User: Here are a nanobody and its target, a CBS domain-containing protein from Lacimicrobium.

Target: MLVKDMKLHLAVHYVNGSDNTQTARALMRRHRIGALLVVDSEKSPTGIITSHDLLEVDDFVCTPVSLHASSPLITVTPDDSIRRVSELMMKQHCHHLVVVSGSEVTGMLSSLDIVNFYLQAYSTE

Starting nanobody: QVKLQESGGGLVQPGESLTLSCAVSVRISNFLLLGWYRQAPGKQREMVASIFMGTDLNYLDSVKGRFTVSRDNTKNTVKLQMNSLKPEDTAIYYCNAGRFVGGRWVKYWGQGTQVTVSS

In silico complex, binder last:
Amino acid sequence: MLVKDMKLHLAVHYVNGSDNTQTARALMRRHRIGALLVVDSEKSPTGIITSHDLLEVDDFVCTPVSLHASSPLITVTPDDSIRRVSELMMKQHCHHLVVVSGSEVTGMLSSLDIVNFYLQAYSTE
Amino acid sequence: QVKLQESGGGLVQPGESLTLSCAVSVRISNFLLLGWYRQAPGKQREMVASIFMGTDLNYLDSVKGRFTVSRDNTKNTVKLQMNSLKPEDTAIYYCNAGRFVGGRWVKYWGQGTQVTVSS
């Protein structure tokens, strides 16, 4: 089974590393998402910030995203197997990966997305 | 061997228009970032316009409403339509692209094309 079989249709949202973590939290709440892509001032992808990372923040207004974002950015493609992606998450101790295909970011993949996919695939009726 | 080649620069009068074109030697659908930068004499290079993640268009504030970035995946070109040109738009304009290669973020640059707006 491949990443593309998961039918990821979610738009990926991003934040600048120089934005404050209050901005990141607001975006996560607005879009009901747990992770954002982090980019620099030239739109170069640099990392991921998660709602879990925000638990470390003392002052959301004064703390930049770049201080708490996870780096380096780990990417996979739609043609990668779900097994390989799961192994990569375990090896790298991460719960989110960016799925890229050429000029498209096709989604942000979480470990929970993998669990939900298998639960739906094994549903009986 | 990704190559970016700009064209369409030149000397124009204020209020006139130019279209810059960037020919890319590989499929432009392979790039997460496509765009244009400029550098005027004595100034730092600045992003003018970009297409990020295929559909997210970004513009420098001073060019919003006057400049339009677009791409043609069939012709492998990125274009910058520049309308209502002002002397402050005088600069060398560079085509830029970014993608992942083996998990590493790589950016590519053209040689640049001169745009001069006289008064």

How does the design sit?

Expert: CDR1 lies along target residues Ser103 to Val105, CDR2 covers the target's Tyr14 and Lys43, and CDR3 reaches its Glu42, Ser44, Pro45 and Thr75. Numbering is sequential along each chain, not by antibody convention. All structures and binding changes here are computed, and none is confirmed by measurement. Each step changes the nanobody and is compared with the template, the best design so far.

User: What about serine 29 to isoleucine, asparagine 30 to serine and leucine 32 to tryptophan, all in CDR1?

Expert: Ser29 hydrogen-bonds to target Ser103, Asn30 grazes that loop, and Leu32 rests against target residues 103 to 105. The calculation strongly disfavors this step. No reliable pose emerges; tryptophan may crowd the site, but no change is isolated.

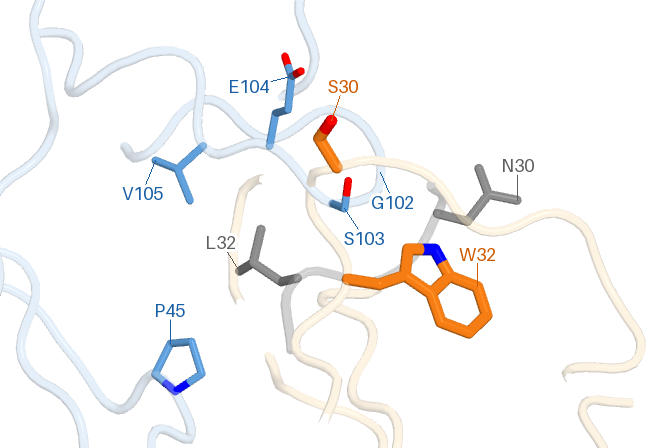
Leucine 32 to tryptophan and asparagine 30 to serine, overlaid on the template's pose near target Gly102 to Val105, with old side chains gray, new ones orange and target residues blue. Each close-up shows one of several predicted models, with close polar atoms joined by dashes; the text follows the consensus of the predictions, so the two can differ.

User: Leucine 32 to isoleucine, with arginine 104 to glycine and tryptophan 105 to tyrosine in CDR3?

Expert: Leu32 lies along target residues 103 to 105, Arg104 has no lasting contact, and Trp105 covers target Ser44 and Pro45, hydrogen-bonding to the serine. This is predicted to be deleterious. Ile32 meets target Pro45 and Val105, while Tyr105 keeps the packing but loses the hydrogen bond, a possible cause.

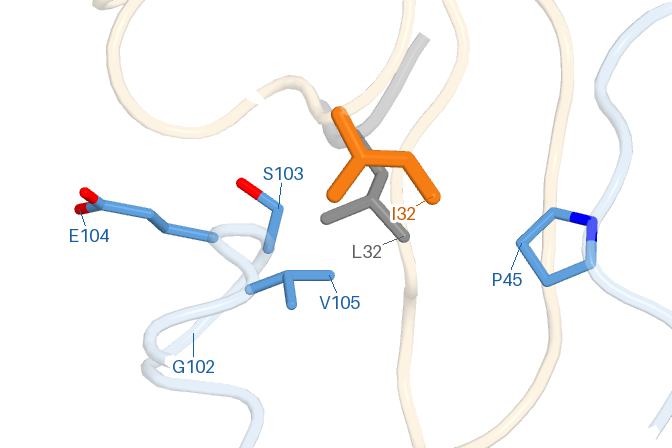
Leucine 32 to isoleucine, by target Pro45 and Val105.

User: Phenylalanine 52 to tyrosine and asparagine 58 to tyrosine in CDR2, with phenylalanine 100 to leucine in CDR3?

Expert: Phe52 touches target Tyr14, Leu37, Val39 and Lys43; Asn58 also meets that lysine. Phe100 sits on target Pro45, Leu73, Thr75 and Val100. The step is heavily disfavored by the calculation, leaving no trustworthy pose. Disturbing two largely hydrophobic patches together may be too much.

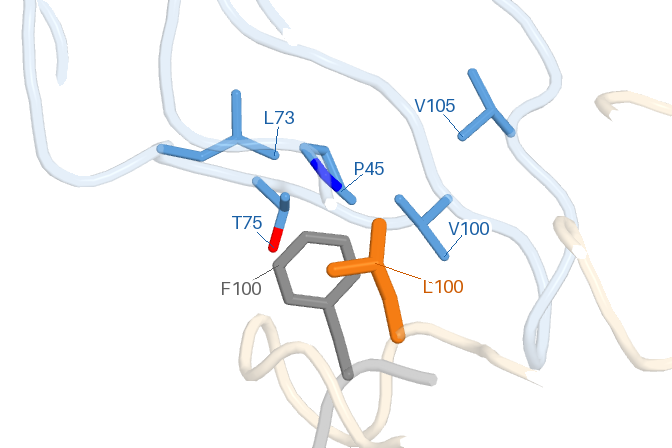
Phenylalanine 100 to leucine, by target Pro45, Leu73 and Val100.

User: Phenylalanine 31 to methionine, leucine 32 to isoleucine and lysine 107 to arginine?

Expert: Phe31 brushes target Gly102 and Ser103, Leu32 lines the neighboring stretch, and CDR3's Lys107 forms a salt bridge with target Glu42. The step is predicted to be neutral, so the template stays. CDR1 contacts change little, and Arg107 trades the bridge for hydrogen bonds to target Ser44 and the Glu42 backbone.

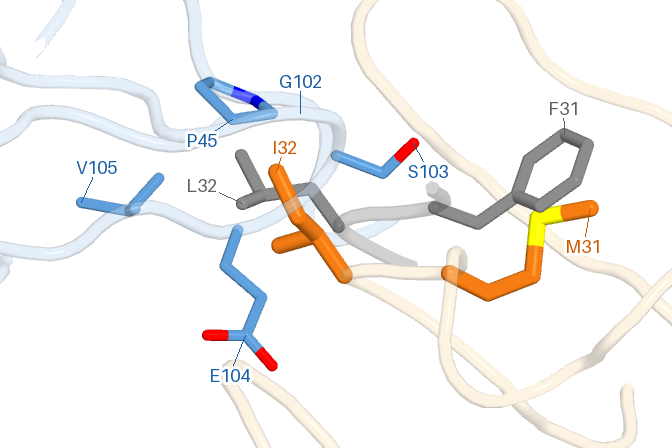
Leucine 32 to isoleucine and phenylalanine 31 to methionine, by target Ser103 to Val105.

User: Serine 29 to glutamine, leucine 32 to asparagine and methionine 53 to tyrosine?

Expert: Ser29 bonds to target Ser103, while Leu32 and CDR2's Met53 share target Val105; Met53 also touches target Tyr14. The prediction is severely deleterious, with no dependable pose. Losing two nonpolar partners of that valine could explain it.

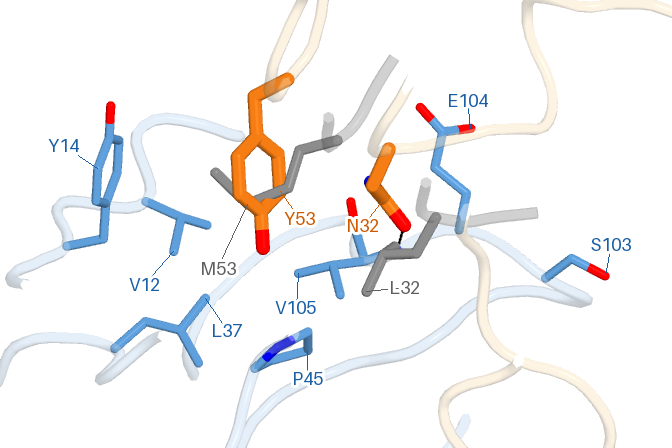
Leucine 32 to asparagine and methionine 53 to tyrosine, by target Tyr14 and Val105.

User: Glycine 54 to lysine in CDR2, and glycine 103 to arginine in CDR3?

Expert: These glycines only skim target Ser103 and Thr75, respectively. The calculation favors the pair, which enters the template. Lys54 forms a salt bridge with target Glu104. Arg103 forms another with target Asp80 and a backbone hydrogen bond to Thr75, despite the target's positive Arg84 nearby. Reaching unused acidic groups probably helps, though the credit cannot be divided.

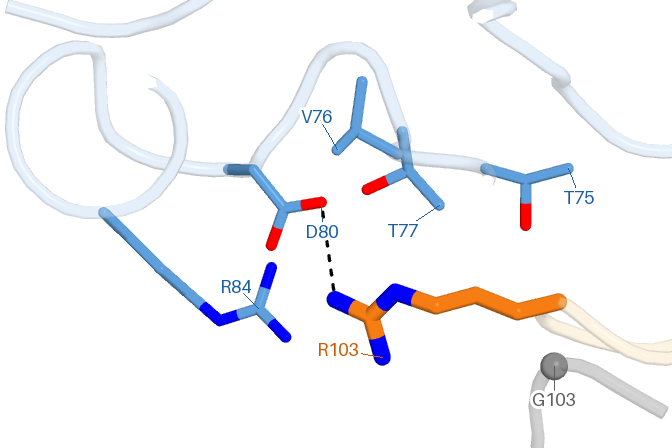
Glycine 103 to arginine, by target Thr75, Asp80 and Arg84.

User: Phenylalanine 100 to tyrosine alone?

Expert: Phe100 now contacts target Pro45, Thr75, Val100 and Val105. The change is predicted to be neutral and is not kept. Tyrosine retains all but Val105, suggesting that the shared ring does the work.

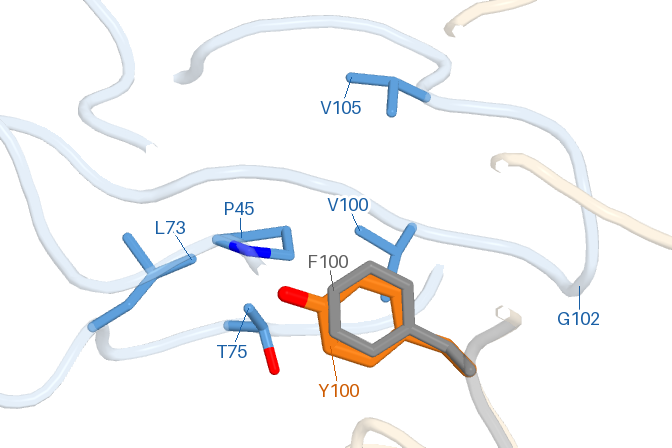
Phenylalanine 100 to tyrosine, by target Pro45, Thr75 and Val100.

User: And phenylalanine 100 to histidine?

Expert: Starting from those same contacts, this is strongly disfavored by the calculation. His100 keeps only target Val100. Its smaller, more polar ring apparently covers the patch poorly.

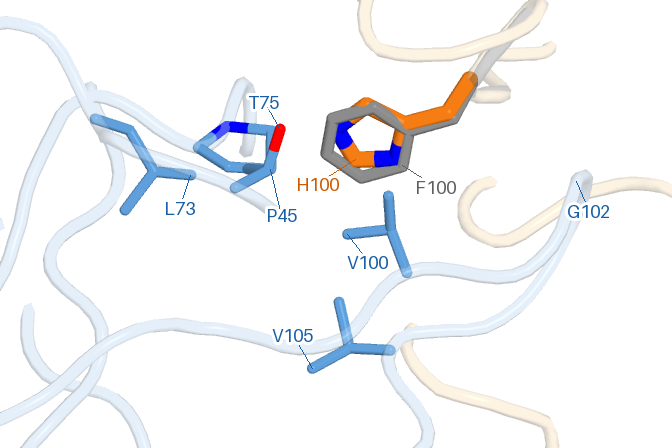
Phenylalanine 100 to histidine, by target Pro45 and Val100.

User: Serine 29 to phenylalanine, asparagine 58 to phenylalanine and arginine 103 to isoleucine?

Expert: Ser29 now just grazes target Ser103, Asn58 bonds to target Tyr14 and touches Lys43, and Arg103 holds target Thr75 and Asp80. The step is predicted to be highly deleterious, and no credible pose results. Isoleucine cannot form the salt bridge, which may contribute.

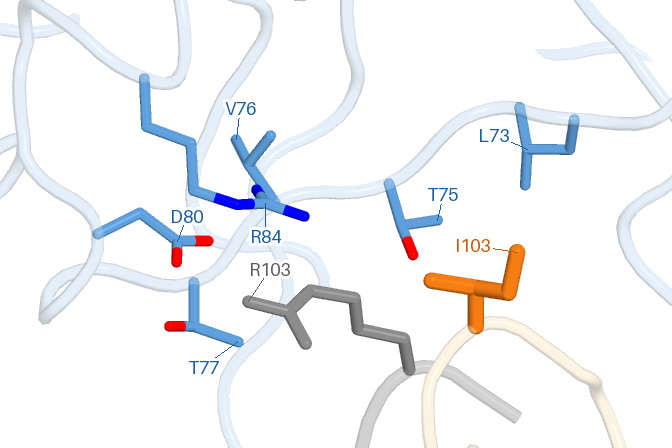
Arginine 103 to isoleucine, overlaid on the template's pose near target Thr75 and Asp80.

User: Lysine 107 to arginine by itself?

Expert: Lys107 engages both the charge and the backbone of target Glu42. The change is predicted to be beneficial and is carried forward. Arg107 gives up the salt bridge, keeps the backbone bond and adds one to target Ser44. Its branched tip probably suits this loop, although the earlier combination containing it showed no net gain.

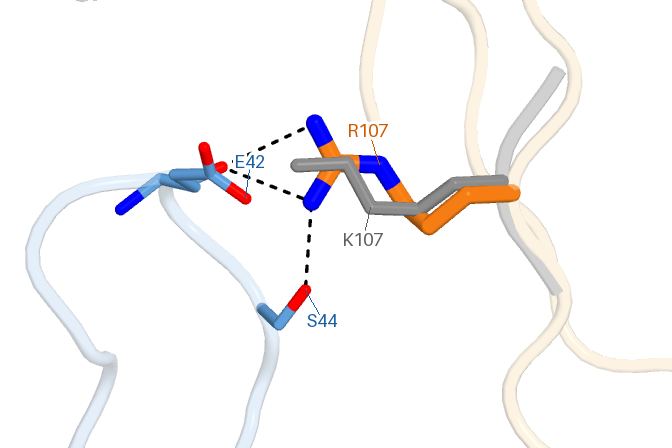
Lysine 107 to arginine, by target Glu42 and Ser44.

User: Phenylalanine 31 to methionine, methionine 53 to isoleucine and glycine 102 to valine?

Expert: Phe31 brushes target Ser103, Met53 lies against target Val12 and Val105, and CDR3's Gly102 skims target Thr77 and Val100. The calculation disfavors the step. Met31 and Val102 add nothing, Ile53 exchanges both valines for target Tyr14, and the nanobody's Ser29 loses a hydrogen bond. Methionine's longer reach at 53 may matter.

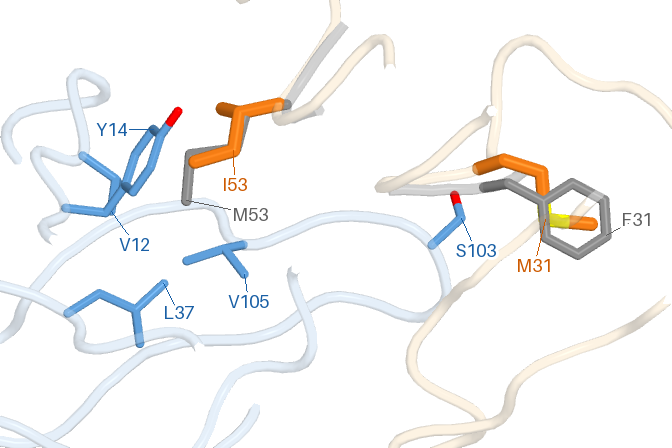
Methionine 53 to isoleucine and phenylalanine 31 to methionine, by target Val12, Tyr14 and Ser103.

User: Arginine 103 to glycine, with tryptophan 105 to phenylalanine?

Expert: Arg103 grips target Thr75 and Asp80, and Trp105 bonds to target Ser44. Together the changes are predicted to be deleterious. Gly103 hardly reaches the target, and Phe105 still packs but cannot donate the hydrogen bond. The lost polar contacts are the likely cost.

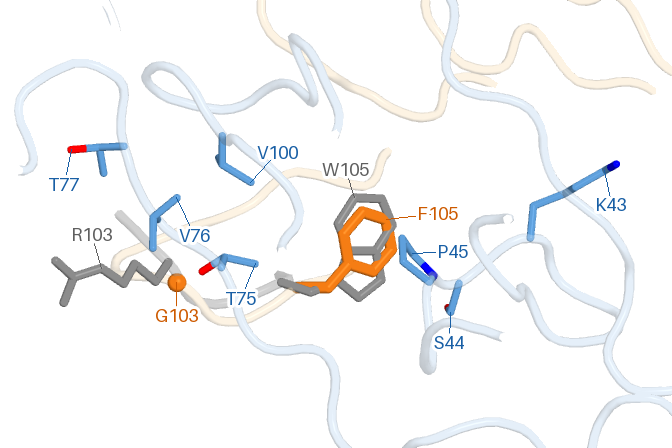
Arginine 103 to glycine and tryptophan 105 to phenylalanine, by target Ser44, Pro45 and Thr75.

User: Serine 29 to aspartate, phenylalanine 31 to tryptophan and asparagine 58 to phenylalanine?

Expert: Ser29 bonds to target Ser103, which Phe31 brushes, and Asn58 contacts target Tyr14 and Lys43. The step is favored by the calculation and becomes the template. Trp31 settles against target Ser103, while Asp29 and Phe58 make little contact. Elsewhere in the nanobody, Phe100 gains a backbone bond to that serine, and framework Met47 meets target Glu42. Better overall seating is plausible, but the contacts single out no change.

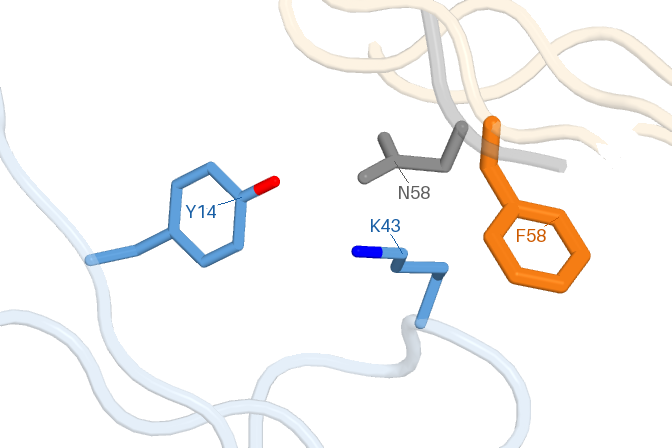
Asparagine 58 to phenylalanine, by target Tyr14 and Lys43.

User: Phenylalanine 100 to tryptophan, with arginine 103 to proline?

Expert: Phe100 covers target Pro45, Val100 and Val105 and bonds to Ser103; Arg103 spans target Thr75, Thr77 and Asp80. The predicted effect is deleterious. Trp100 packs more widely but loses its backbone bond, and Pro103 loses the arginine's polar contacts. Extra packing seemingly fails to compensate.

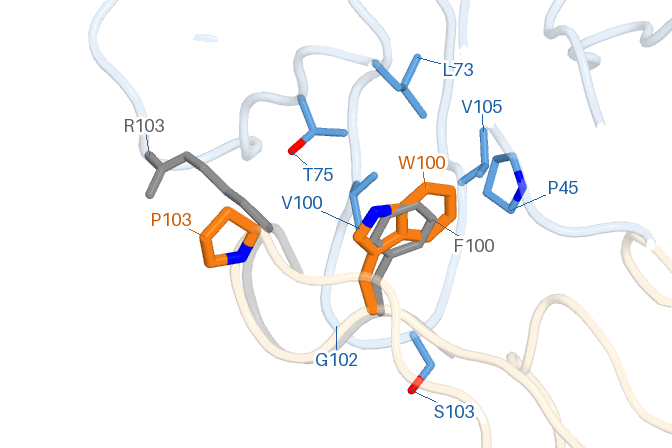
Phenylalanine 100 to tryptophan and arginine 103 to proline, by target Pro45, Thr75 and Val100.

User: Phenylalanine 100 to isoleucine?

Expert: Phe100 has the same packing and backbone bond, and the calculation sharply disfavors this replacement. Ile100 touches only target Val100, and the nanobody's Arg103 slips off both threonines. Hydrophobicity alone seems insufficient; a broad ring may also position the loop.

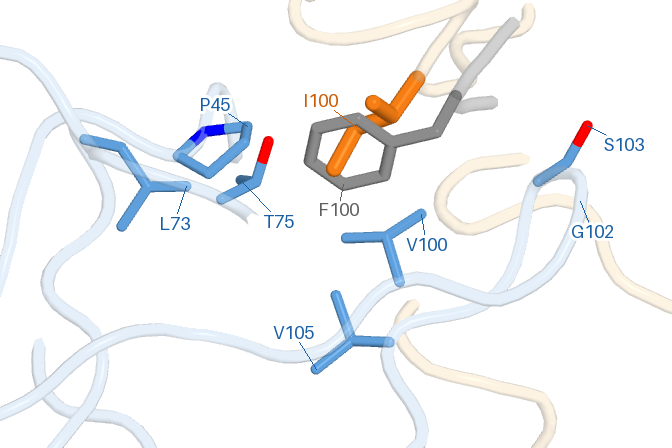
Phenylalanine 100 to isoleucine, by target Pro45, Thr75 and Val100.

User: Phenylalanine 100 to leucine, arginine 103 to serine and tryptophan 105 to threonine?

Expert: These residues hold the target's Val100 patch, Asp80 and Ser44, respectively. The step is predicted to be very deleterious. Leu100 keeps its backbone bond and much of its packing, but Ser103 reaches only target Leu73, and Thr105 merely rests on target Ser44. Shrinking all three probably costs more than new CDR2 contacts recover.

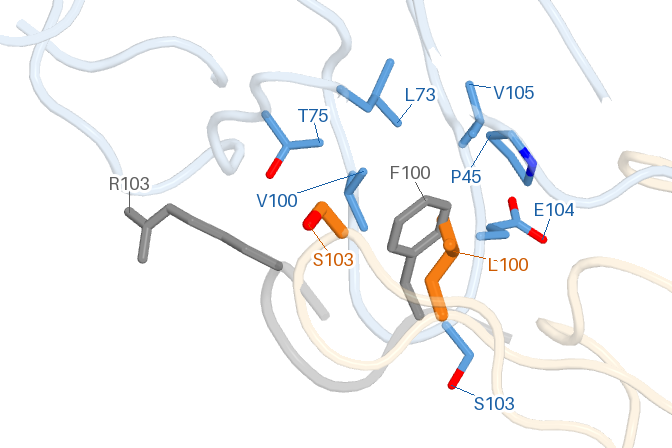
Phenylalanine 100 to leucine and arginine 103 to serine, by target Pro45, Thr75 and Val100.

User: Asparagine 30 to serine, with leucine 32 to asparagine?

Expert: Asn30 skims target residues 102 to 104, and Leu32 rests on target Val105. The pair is disfavored by the calculation. Ser30 stays peripheral, while Asn32 touches target Glu104 and bonds to the Val105 backbone, probably a poor exchange for nonpolar packing.

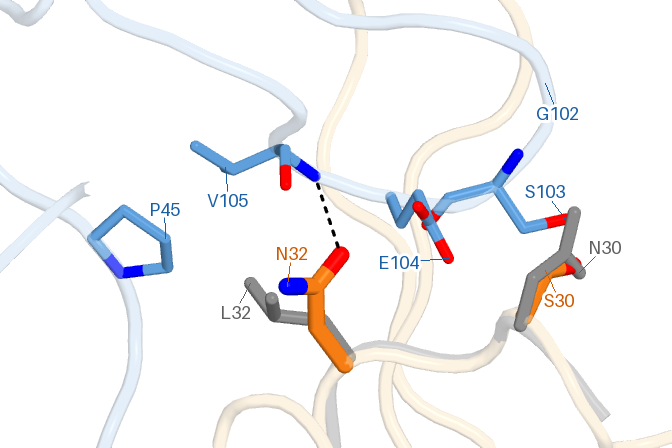
Leucine 32 to asparagine and asparagine 30 to serine, by target Glu104 and Val105.

User: Which design is best overall, and what does this target want?

Expert: The best carries Asp29, Trp31, Lys54, Phe58, Arg103 and Arg107. It has a confidently modelled interface and is predicted to bind far better than the start.

Final nanobody: QVKLQESGGGLVQPGESLTLSCAVSVRIDNWLLLGWYRQAPGKQREMVASIFMKTDLFYLDSVKGRFTVSRDNTKNTVKLQMNSLKPEDTAIYYCNAGRFVGRRWVRYWGQGTQVTVSS

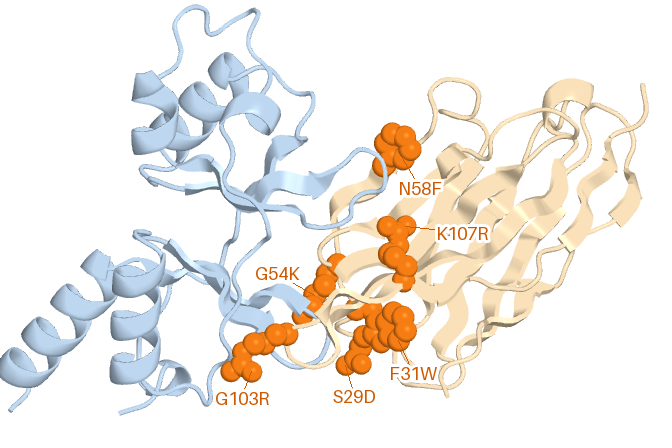
The final complex, with the target pale blue, the nanobody pale orange and the changed side chains as orange spheres.

The predictions favor phenylalanine or tyrosine at nanobody position 100, over target Pro45 and Val100, with tryptophan at 105 and arginine at 107 bonding to the target's Glu42 to Ser44 loop. They favor positive side chains at 54 and 103, facing target Glu104 and Asp80. Less certainly, since these were only changed in groups, they support Trp31 against target Ser103 and nonpolar Leu32, Phe52 and Met53 over the target's strands. They argue against histidine or isoleucine at 100, and against combinations that put asparagine at 32, remove Arg103 or sacrifice Trp105's hydrogen bond.